# Mutating a nanobody against archaeal translation initiation factor 5A

The target was archaeal translation initiation factor 5A: MSKPSDLGSLKIGSYILLPHSDQPSGEPCRIVEYDTSKPGKHGAAKARIVAEGIFDGQKRPHVGPVSMQIHVPMINKKVGQIISMTGDTVQLMDSETFETIDVTLIDDEVQGKLENGQNVEYWVVMDKTKIMRIKT

The starting binder was a 119-residue nanobody: QVQLVESGGGLVQAGGSLRLSCGASGTLFIILEMGWYRQASGKQRELVASIDEDGNTDYADSVKGRFTISRDNAKNTVYLQMNSLKPEDTAVYYCKAFVYTSGKFYDYWGQGTQVTVSS

In silico complex, binder last:
Amino acid sequence: MSKPSDLGSLKIGSYILLPHSDQPSGEPCRIVEYDTSKPGKHGAAKARIVAEGIFDGQKRPHVGPVSMQIHVPMINKKVGQIISMTGDTVQLMDSETFETIDVTLIDDEVQGKLENGQNVEYWVVMDKTKIMRIKT
Amino acid sequence: QVQLVESGGGLVQAGGSLRLSCGASGTLFIILEMGWYRQASGKQRELVASIDEDGNTDYADSVKGRFTISRDNAKNTVYLQMNSLKPEDTAVYYCKAFVYTSGKFYDYWGQGTQVTVSS
């Protein structure tokens, strides 16, 4: 569910898996700051990034050689219709497969704005799911 | 704030060994890279060795094969094992840390430790 790439080929808006203590495969993040530097005349170029976790919103800095291999997660963007909301759980029906899923992670921009019957864009990345935005 | 404390410098005969240590202390910081720089009298400060959080190292050509940098993440400490020392290694050795704290990147430097290699 991810592909290798060079750190130097990424840019602001790129996705990256960064180390996480509770997840051996890493935490999927989106790069929000990206700079390159050279530590000396003979040193290899370094990328200095800040990435924000897709699911936890936490900013994570990272520095490494531009040639360093990293992994880019696959972002599965889907649409579902809200069929119920109970407590912290939103039940969606996927618009393509008609499968029903329960989602507890909701993006801050749509928190408190969800209503039954709405279509929402939700993301599946690795084994995590999050409602990202209201469609239409 | 982050503080860096170096130790392990001193006087040693050519061919000898020294181990430098640099410990980082402070609150709410992430160390992204640590390294050693040196400045001989009358010369510019130069990179000796660096190590990042993933263990990638970089060495000056003049020290490759003789010096080894290593890191103890639990102690926020970096070490420089200096073997086969030569008089031209005489310099003040500075620890540097590249740190993320309070949403920004900072460079922190130690006060330096003198290494003197006698012929």

The starting site lay along two target strands. Target V50, P61 and V63 formed a hydrophobic patch, flanked by the positively charged K46 and R48, with H62 and the loop residues P65 and M68 nearby. The binder's CDR1 and CDR3 loops covered the patch, while its E33 and D52 made salt bridges with target K46.

Numbering is sequential along each chain, rather than following an antibody scheme. Each step mutated the best design so far, the incumbent, and was compared with it. All structures and binding effects here were computed, not measured.

## Step 1: D54E, D58W, F98Y

These mutations were predicted to be damaging. In CDR2, D54 had hydrogen-bonded to target H62 and rested against M68, while D58 had only grazed the target. In CDR3, F98 had lain against target R48 and V63. The variant had no reliable pose, so the cause remained unclear.

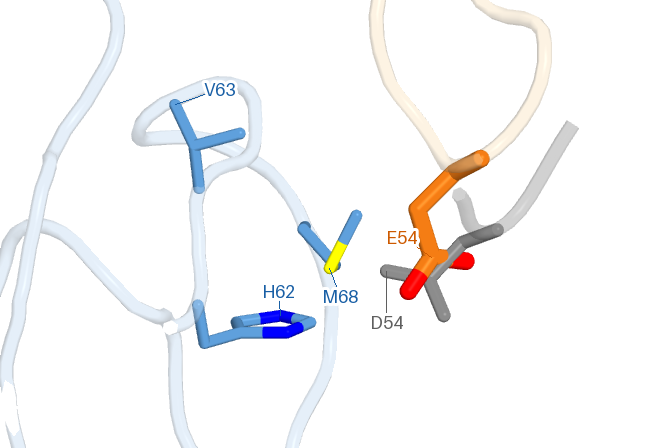
D54E beside target H62, V63 and M68, with the old side chain gray, the new one orange and target residues blue. In every panel, a dashed line is a polar contact in that particular model; the text follows the consensus of the predictions, so the two can differ.

## Step 2: I30Y, L32Y, D54F, Y59I

This variant was less likely to bind, by the model. I30 and L32 in CDR1 had both contacted target P61, and L32 also reached V63. Tyrosines may have fitted poorly there, but D54 also lost its hydrogen-bonding group, and no dependable pose emerged. Binder Y59 had made no lasting contact.

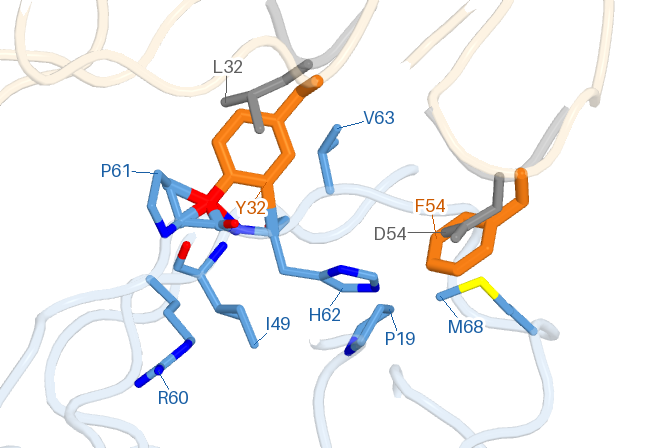
L32Y and D54F near target P61, H62, V63 and M68.

## Step 3: E33W, E53L, F105E

The combination was expected to hurt. It removed the acid paired with target K46, the E53 hydrogen bond to target H62, and the F105 ring lying on target V50 and P61. A charge would plausibly suit that nonpolar surface badly, though the uncertain pose left this unresolved.

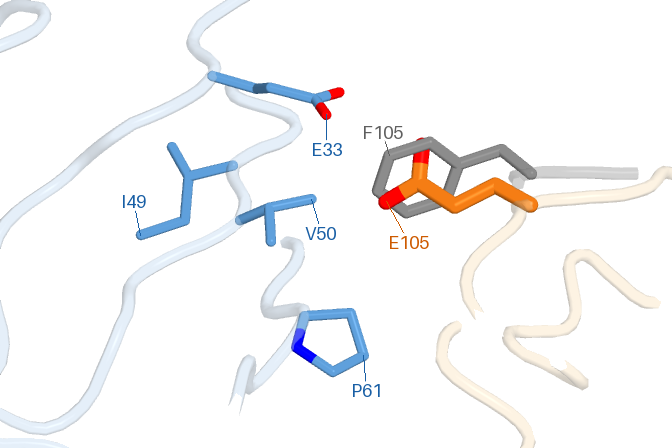
F105E, overlaid on the incumbent's pose, near target I49, V50 and P61.

## Step 4: F98M

F98M was predicted to be advantageous and was carried forward. Methionine only brushed target R48 and V63, where phenylalanine had sat firmly. Its neighbours gained, however: Y100 reached target V50 and F105 reached target R48, although D52 lost its salt bridge to target K46. A slimmer, flexible side chain may have let the CDR3 rings settle onto the strands.

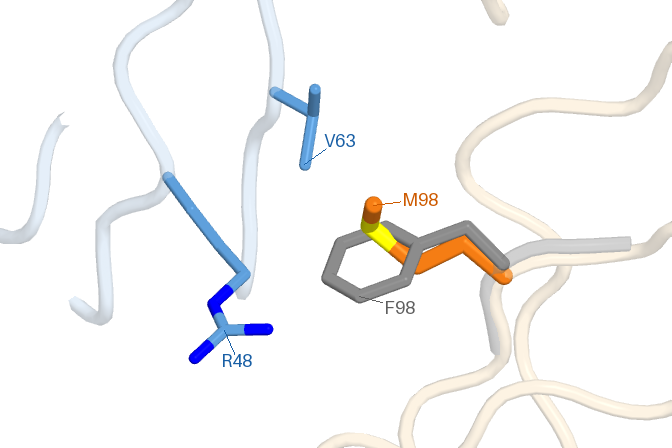
F98M beside target R48 and V63.

## Step 5: L32M, N56Y, M98L, Y100W

By the model, this variant was far less likely to bind. Three mutations changed side chains facing the hydrophobic patch, and the fourth enlarged N56, the CDR2 residue against target P65. The binder could not be placed with confidence, so no one mutation could be blamed.

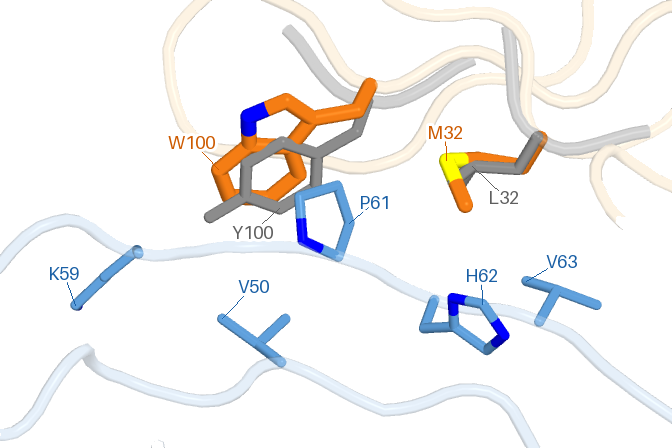
Y100W and L32M, overlaid on the incumbent's pose, near target V50, K59, P61 and V63.

## Step 6: N56Y, M98L, Y100W, G103L

This set was expected to hurt badly. L32 stayed on target P61 and V63 this time, yet there was again no reliable pose, so L32M was not needed for such a loss. G103 had no stable contact, though replacing a glycine can restrict a loop's shape.

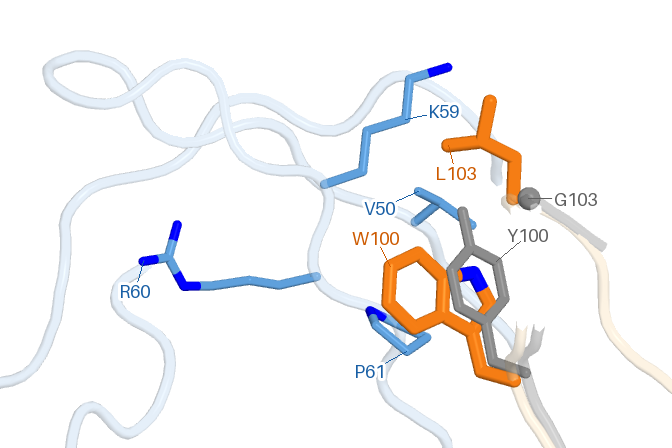
Y100W and G103L, overlaid on the incumbent's pose, near target V50, K59 and P61.

## Step 7: L32M, N56Y, M98L, T101L

The prediction was strongly damaging. Y100 was left on target V50 and P61, and T101 had made no persistent contact, but the pose was still uncertain. Steps 5 to 7 shared N56Y and M98L, making both suspects without separating them.

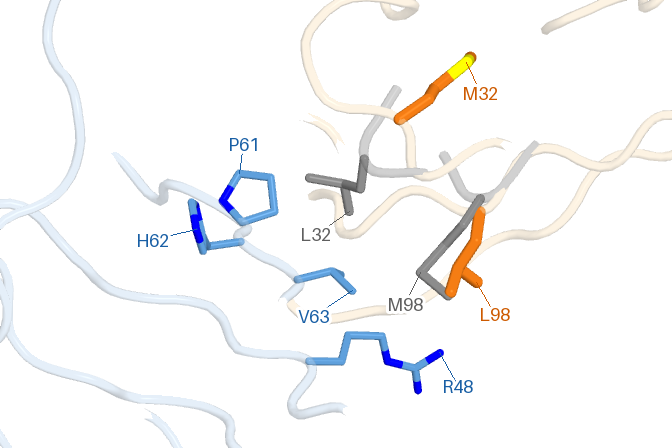
L32M and M98L, overlaid on the incumbent's pose, near target R48, P61 and V63.

## Step 8: S50G, N56S, Y100H, F105L

These mutations made binding much less likely, by the model, and gave no trustworthy pose. All four shrank a side chain: S50 near target K46, N56 on target P65, and both rings over target V50 and P61. Reduced coverage of the hydrophobic patch was one plausible cause.

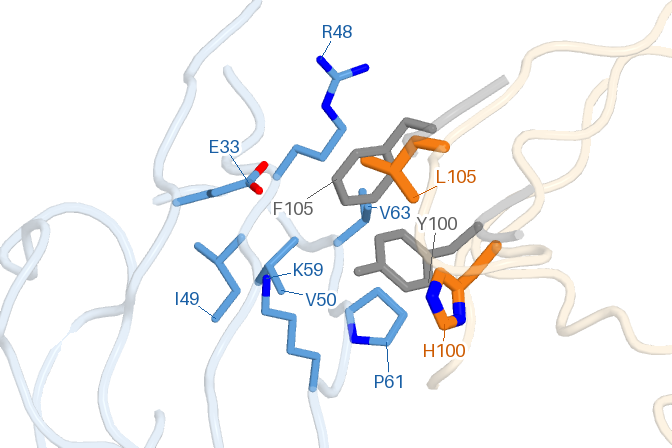
F105L and Y100H, overlaid on the incumbent's pose, near target R48, V50 and P61.

## Step 9: D52T, D54Y, Y100W

The trio was expected to help and became the incumbent. D54 had offered a hydrogen bond to target H62, whereas Y54 lay against target H20, H62 and M68. W100 kept tyrosine's contacts with target V50 and P61 and extended to K59. T52, like the aspartate before it, touched the target only lightly.

Framework residue L47 and CDR2 residue D58 both gained contact with target P39, while I30 left target P61. The larger rings probably buried more surface, but the credit belonged to the three mutations together.

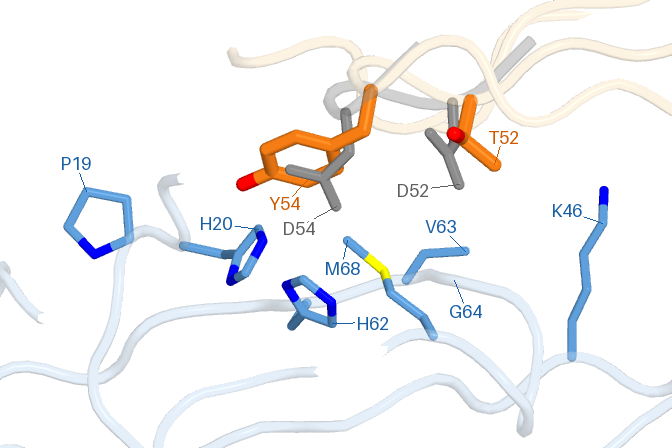
D54Y and D52T near target H20, K46, H62, V63 and M68.

## Step 10: T101Q

T101Q was predicted to be tolerated, with no clear gain, and was not kept. Neither side chain at this CDR3 position engaged the target consistently. L47 and D58 lost their contacts with target P39, which suggested that these contributed little.

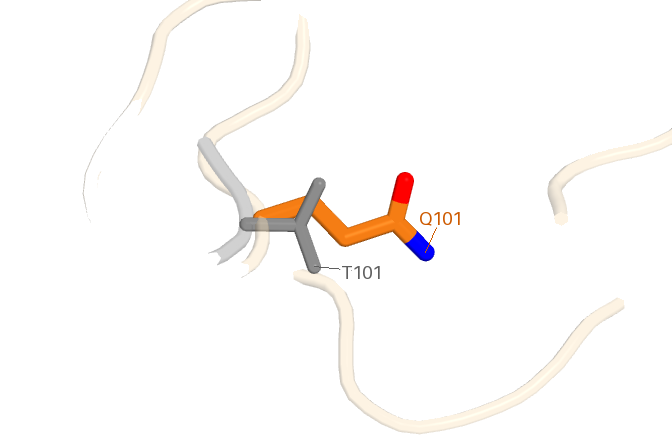
T101Q, with no target residue close enough to be drawn.

## Step 11: L32F, Y54F, D58H

This combination was predicted to be very damaging, and the binder adopted a different pose. F32 lost leucine's hold on target P61 and V63. F54 lay against target Y15 and I75, away from tyrosine's partners, and H58 grazed target E96 where aspartate had met P39. Extra bulk at 32 or the missing hydroxyl at 54 could have contributed.

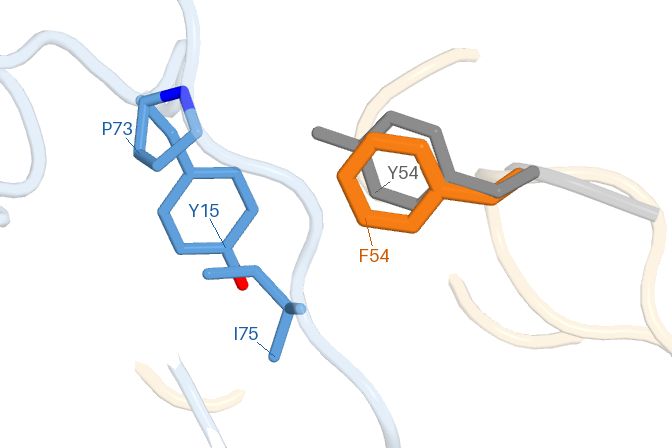
Y54F near target Y15, P73 and I75, with the old binder overlaid on the new pose.

## Step 12: Y54S, N56K, F105N

The model made this variant far less likely to bind and found no dependable pose. Small polar residues replaced the rings on target H20, H62 and M68 and on target R48, V50 and P61, while a long, charged lysine replaced the asparagine on target P65. Losing two broad contacts could account for the result.

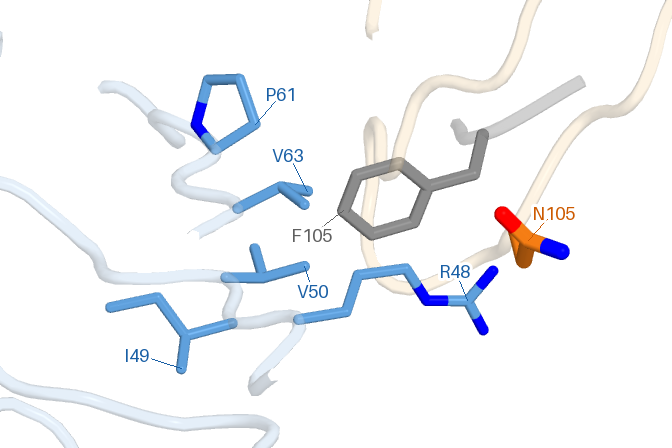
F105N, overlaid on the incumbent's pose, near target R48, V50 and P61.

## Step 13: I30E, T52D, Y54D, Y106S

These changes were expected to hurt severely. Of tyrosine's three partners, D54 kept only target M68. D52 did not recover its salt bridge, and S50 lost a hydrogen bond that it made to target K46 in the incumbent. E30 just brushed target P61, and position 106 stayed out of contact. F105 gained target V63, apparently too little to offset the weakened CDR2 contacts.

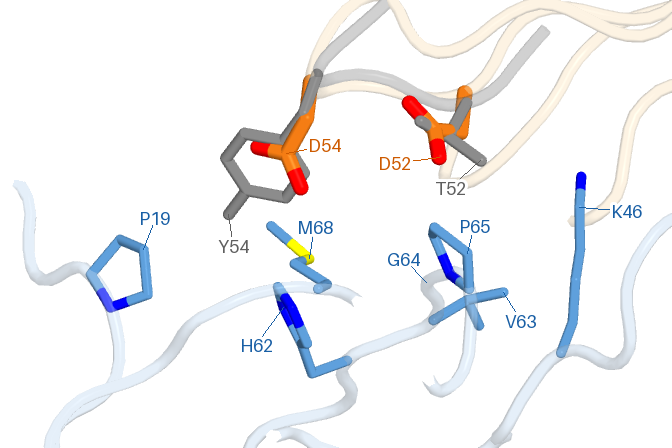
Y54D and T52D near target K46, H62, V63, P65 and M68.

## Step 14: L28G, I31V, M98L, T101Q

The resulting design was more likely to bind, by the model, and all four mutations were kept. Only position 98 made regular contact: methionine had by then rested on target R48 alone, and leucine added V63. Meanwhile D58 loosened from target P39.

Branched leucine may have filled the space better, although the CDR1 changes could have acted through loop shape. With M98L and Y100W both now accepted, N56Y became the likelier, though unproven, problem in steps 5 to 7.

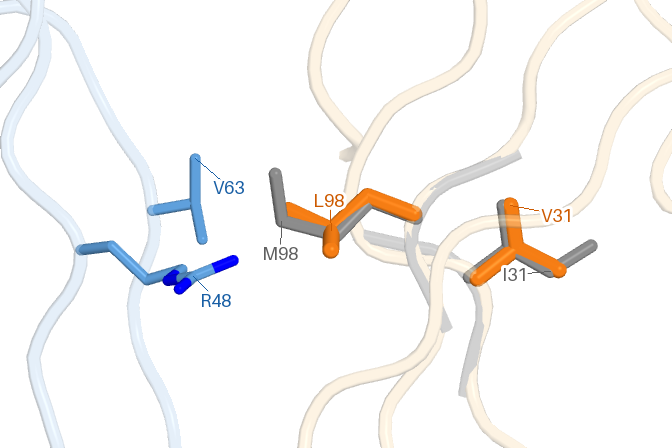
M98L and I31V, with target R48 and V63.

## Step 15: Y54D

On its own, Y54D was predicted to be damaging. In the incumbent, tyrosine lay against target H20, H62 and M68 and hydrogen-bonded to the H20 backbone. Aspartate only skimmed H62 and M68, and a new hydrogen bond from D58 to the backbone of target A44 did not compensate. This isolated the value of Y54, which probably came from combining a broad ring with a polar tip.

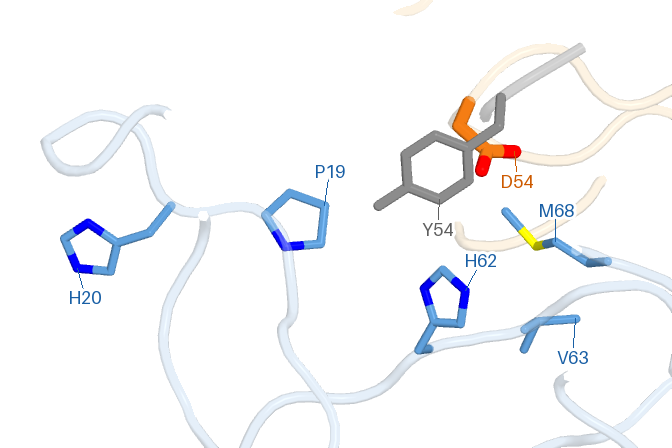
Y54D near target H20, H62 and M68.

## Step 16: T52W

T52W was expected to hurt. Threonine had lightly touched target K46, V63 and G64, whereas tryptophan pressed against all three and P65, and F105 gained target V63. These added contacts did not explain the outcome. Crowding near target K46 was one possibility, and the step showed that more contact need not improve a prediction.

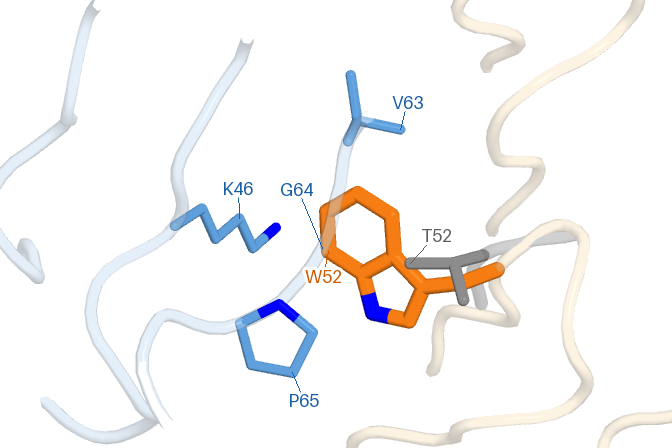
T52W beside target K46, V63, G64 and P65.

## Step 17: L32E, Y54D, L98H, W100L

Binding became far less likely, by the model, with no reliable pose. The mutations put a charge against target P61 and V63, a polar ring against target R48 and V63, and a smaller side chain over target V50, K59 and P61. Y54D was already unfavorable alone, and disturbing the hydrophobic contacts probably deepened the loss.

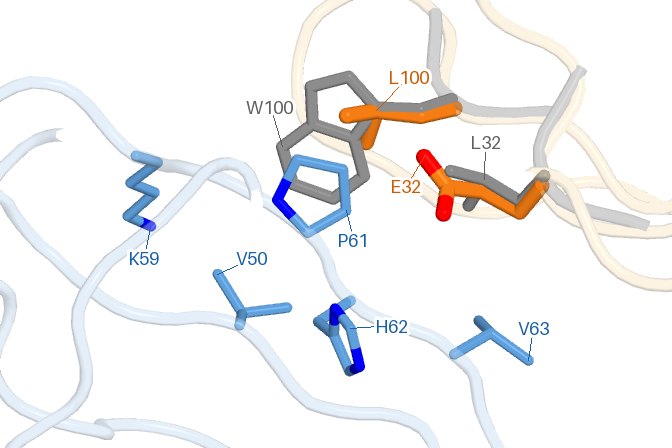
W100L and L32E, overlaid on the incumbent's pose, near target V50, K59, P61 and V63.

## Step 18: S50R, T52P, Y54L, D58W

This set was predicted to be highly damaging. R50 brought a positive charge close to target K46, where serine had made a hydrogen bond, so repulsion was a likely contributor. P52 and L54 held no lasting contact, although W58 reached target H42. Elsewhere L32, L47 and N56 lost target V63, P39 and P65 respectively, while F105 gained V63.

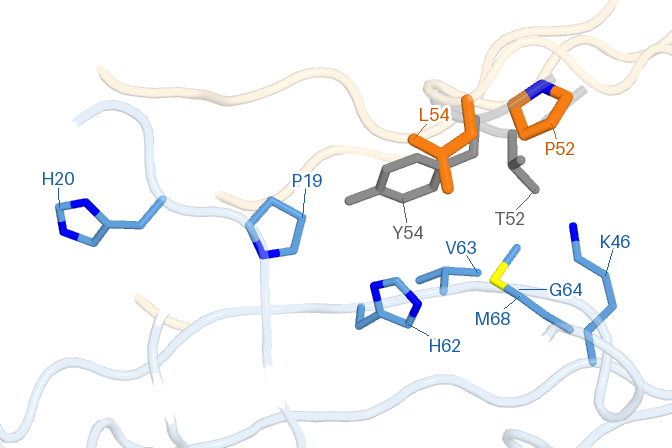
Y54L and T52P near target H20, K46, H62 and M68.

## The final design

The best design overall came from step 14: QVQLVESGGGLVQAGGSLRLSCGASGTGFIVLEMGWYRQASGKQRELVASITEYGNTDYADSVKGRFTISRDNAKNTVYLQMNSLKPEDTAVYYCKALVWQSGKFYDYWGQGTQVTVSS

It differed from the start by L28G, I31V, D52T, D54Y, F98L, Y100W and T101Q. By the model it was far more likely to bind, and its interface was predicted with confidence.

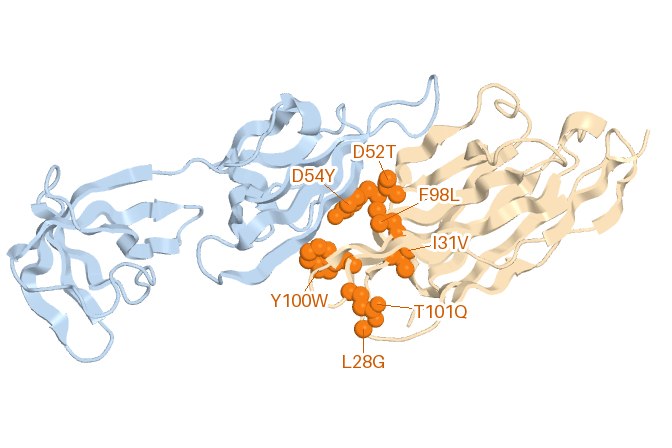
The final complex, with the target pale blue, the binder pale orange and side chains that differ from the start as orange spheres.

## What this target wants from a binder

The predictions favored nonpolar coverage of the target's strands: L32 on target P61 and V63, L98 on target R48 and V63, W100 on target V50, K59 and P61, and F105 on target R48, I49, V50 and P61. Aliphatic side chains suited binder positions 32 and 98, and large rings suited 100 and 105. Of these positions, only 98 was changed alone, when methionine was preferred to phenylalanine.

Beside the patch, the predictions favored tyrosine at binder position 54, lying on target H20, H62 and M68 and bonding to the H20 backbone. Target K46 was met by an acid, E33, and a small hydrogen-bonding residue, S50. Binder N56 on target P65 and L47 on target P39 completed the interface.

The clearest choices to avoid were aspartate in place of Y54 and tryptophan in place of T52, each predicted to hurt alone. Combined mutations also argued, less certainly, against replacing N56, shrinking the CDR3 rings, putting charges on the hydrophobic patch or placing a positive side chain beside target K46.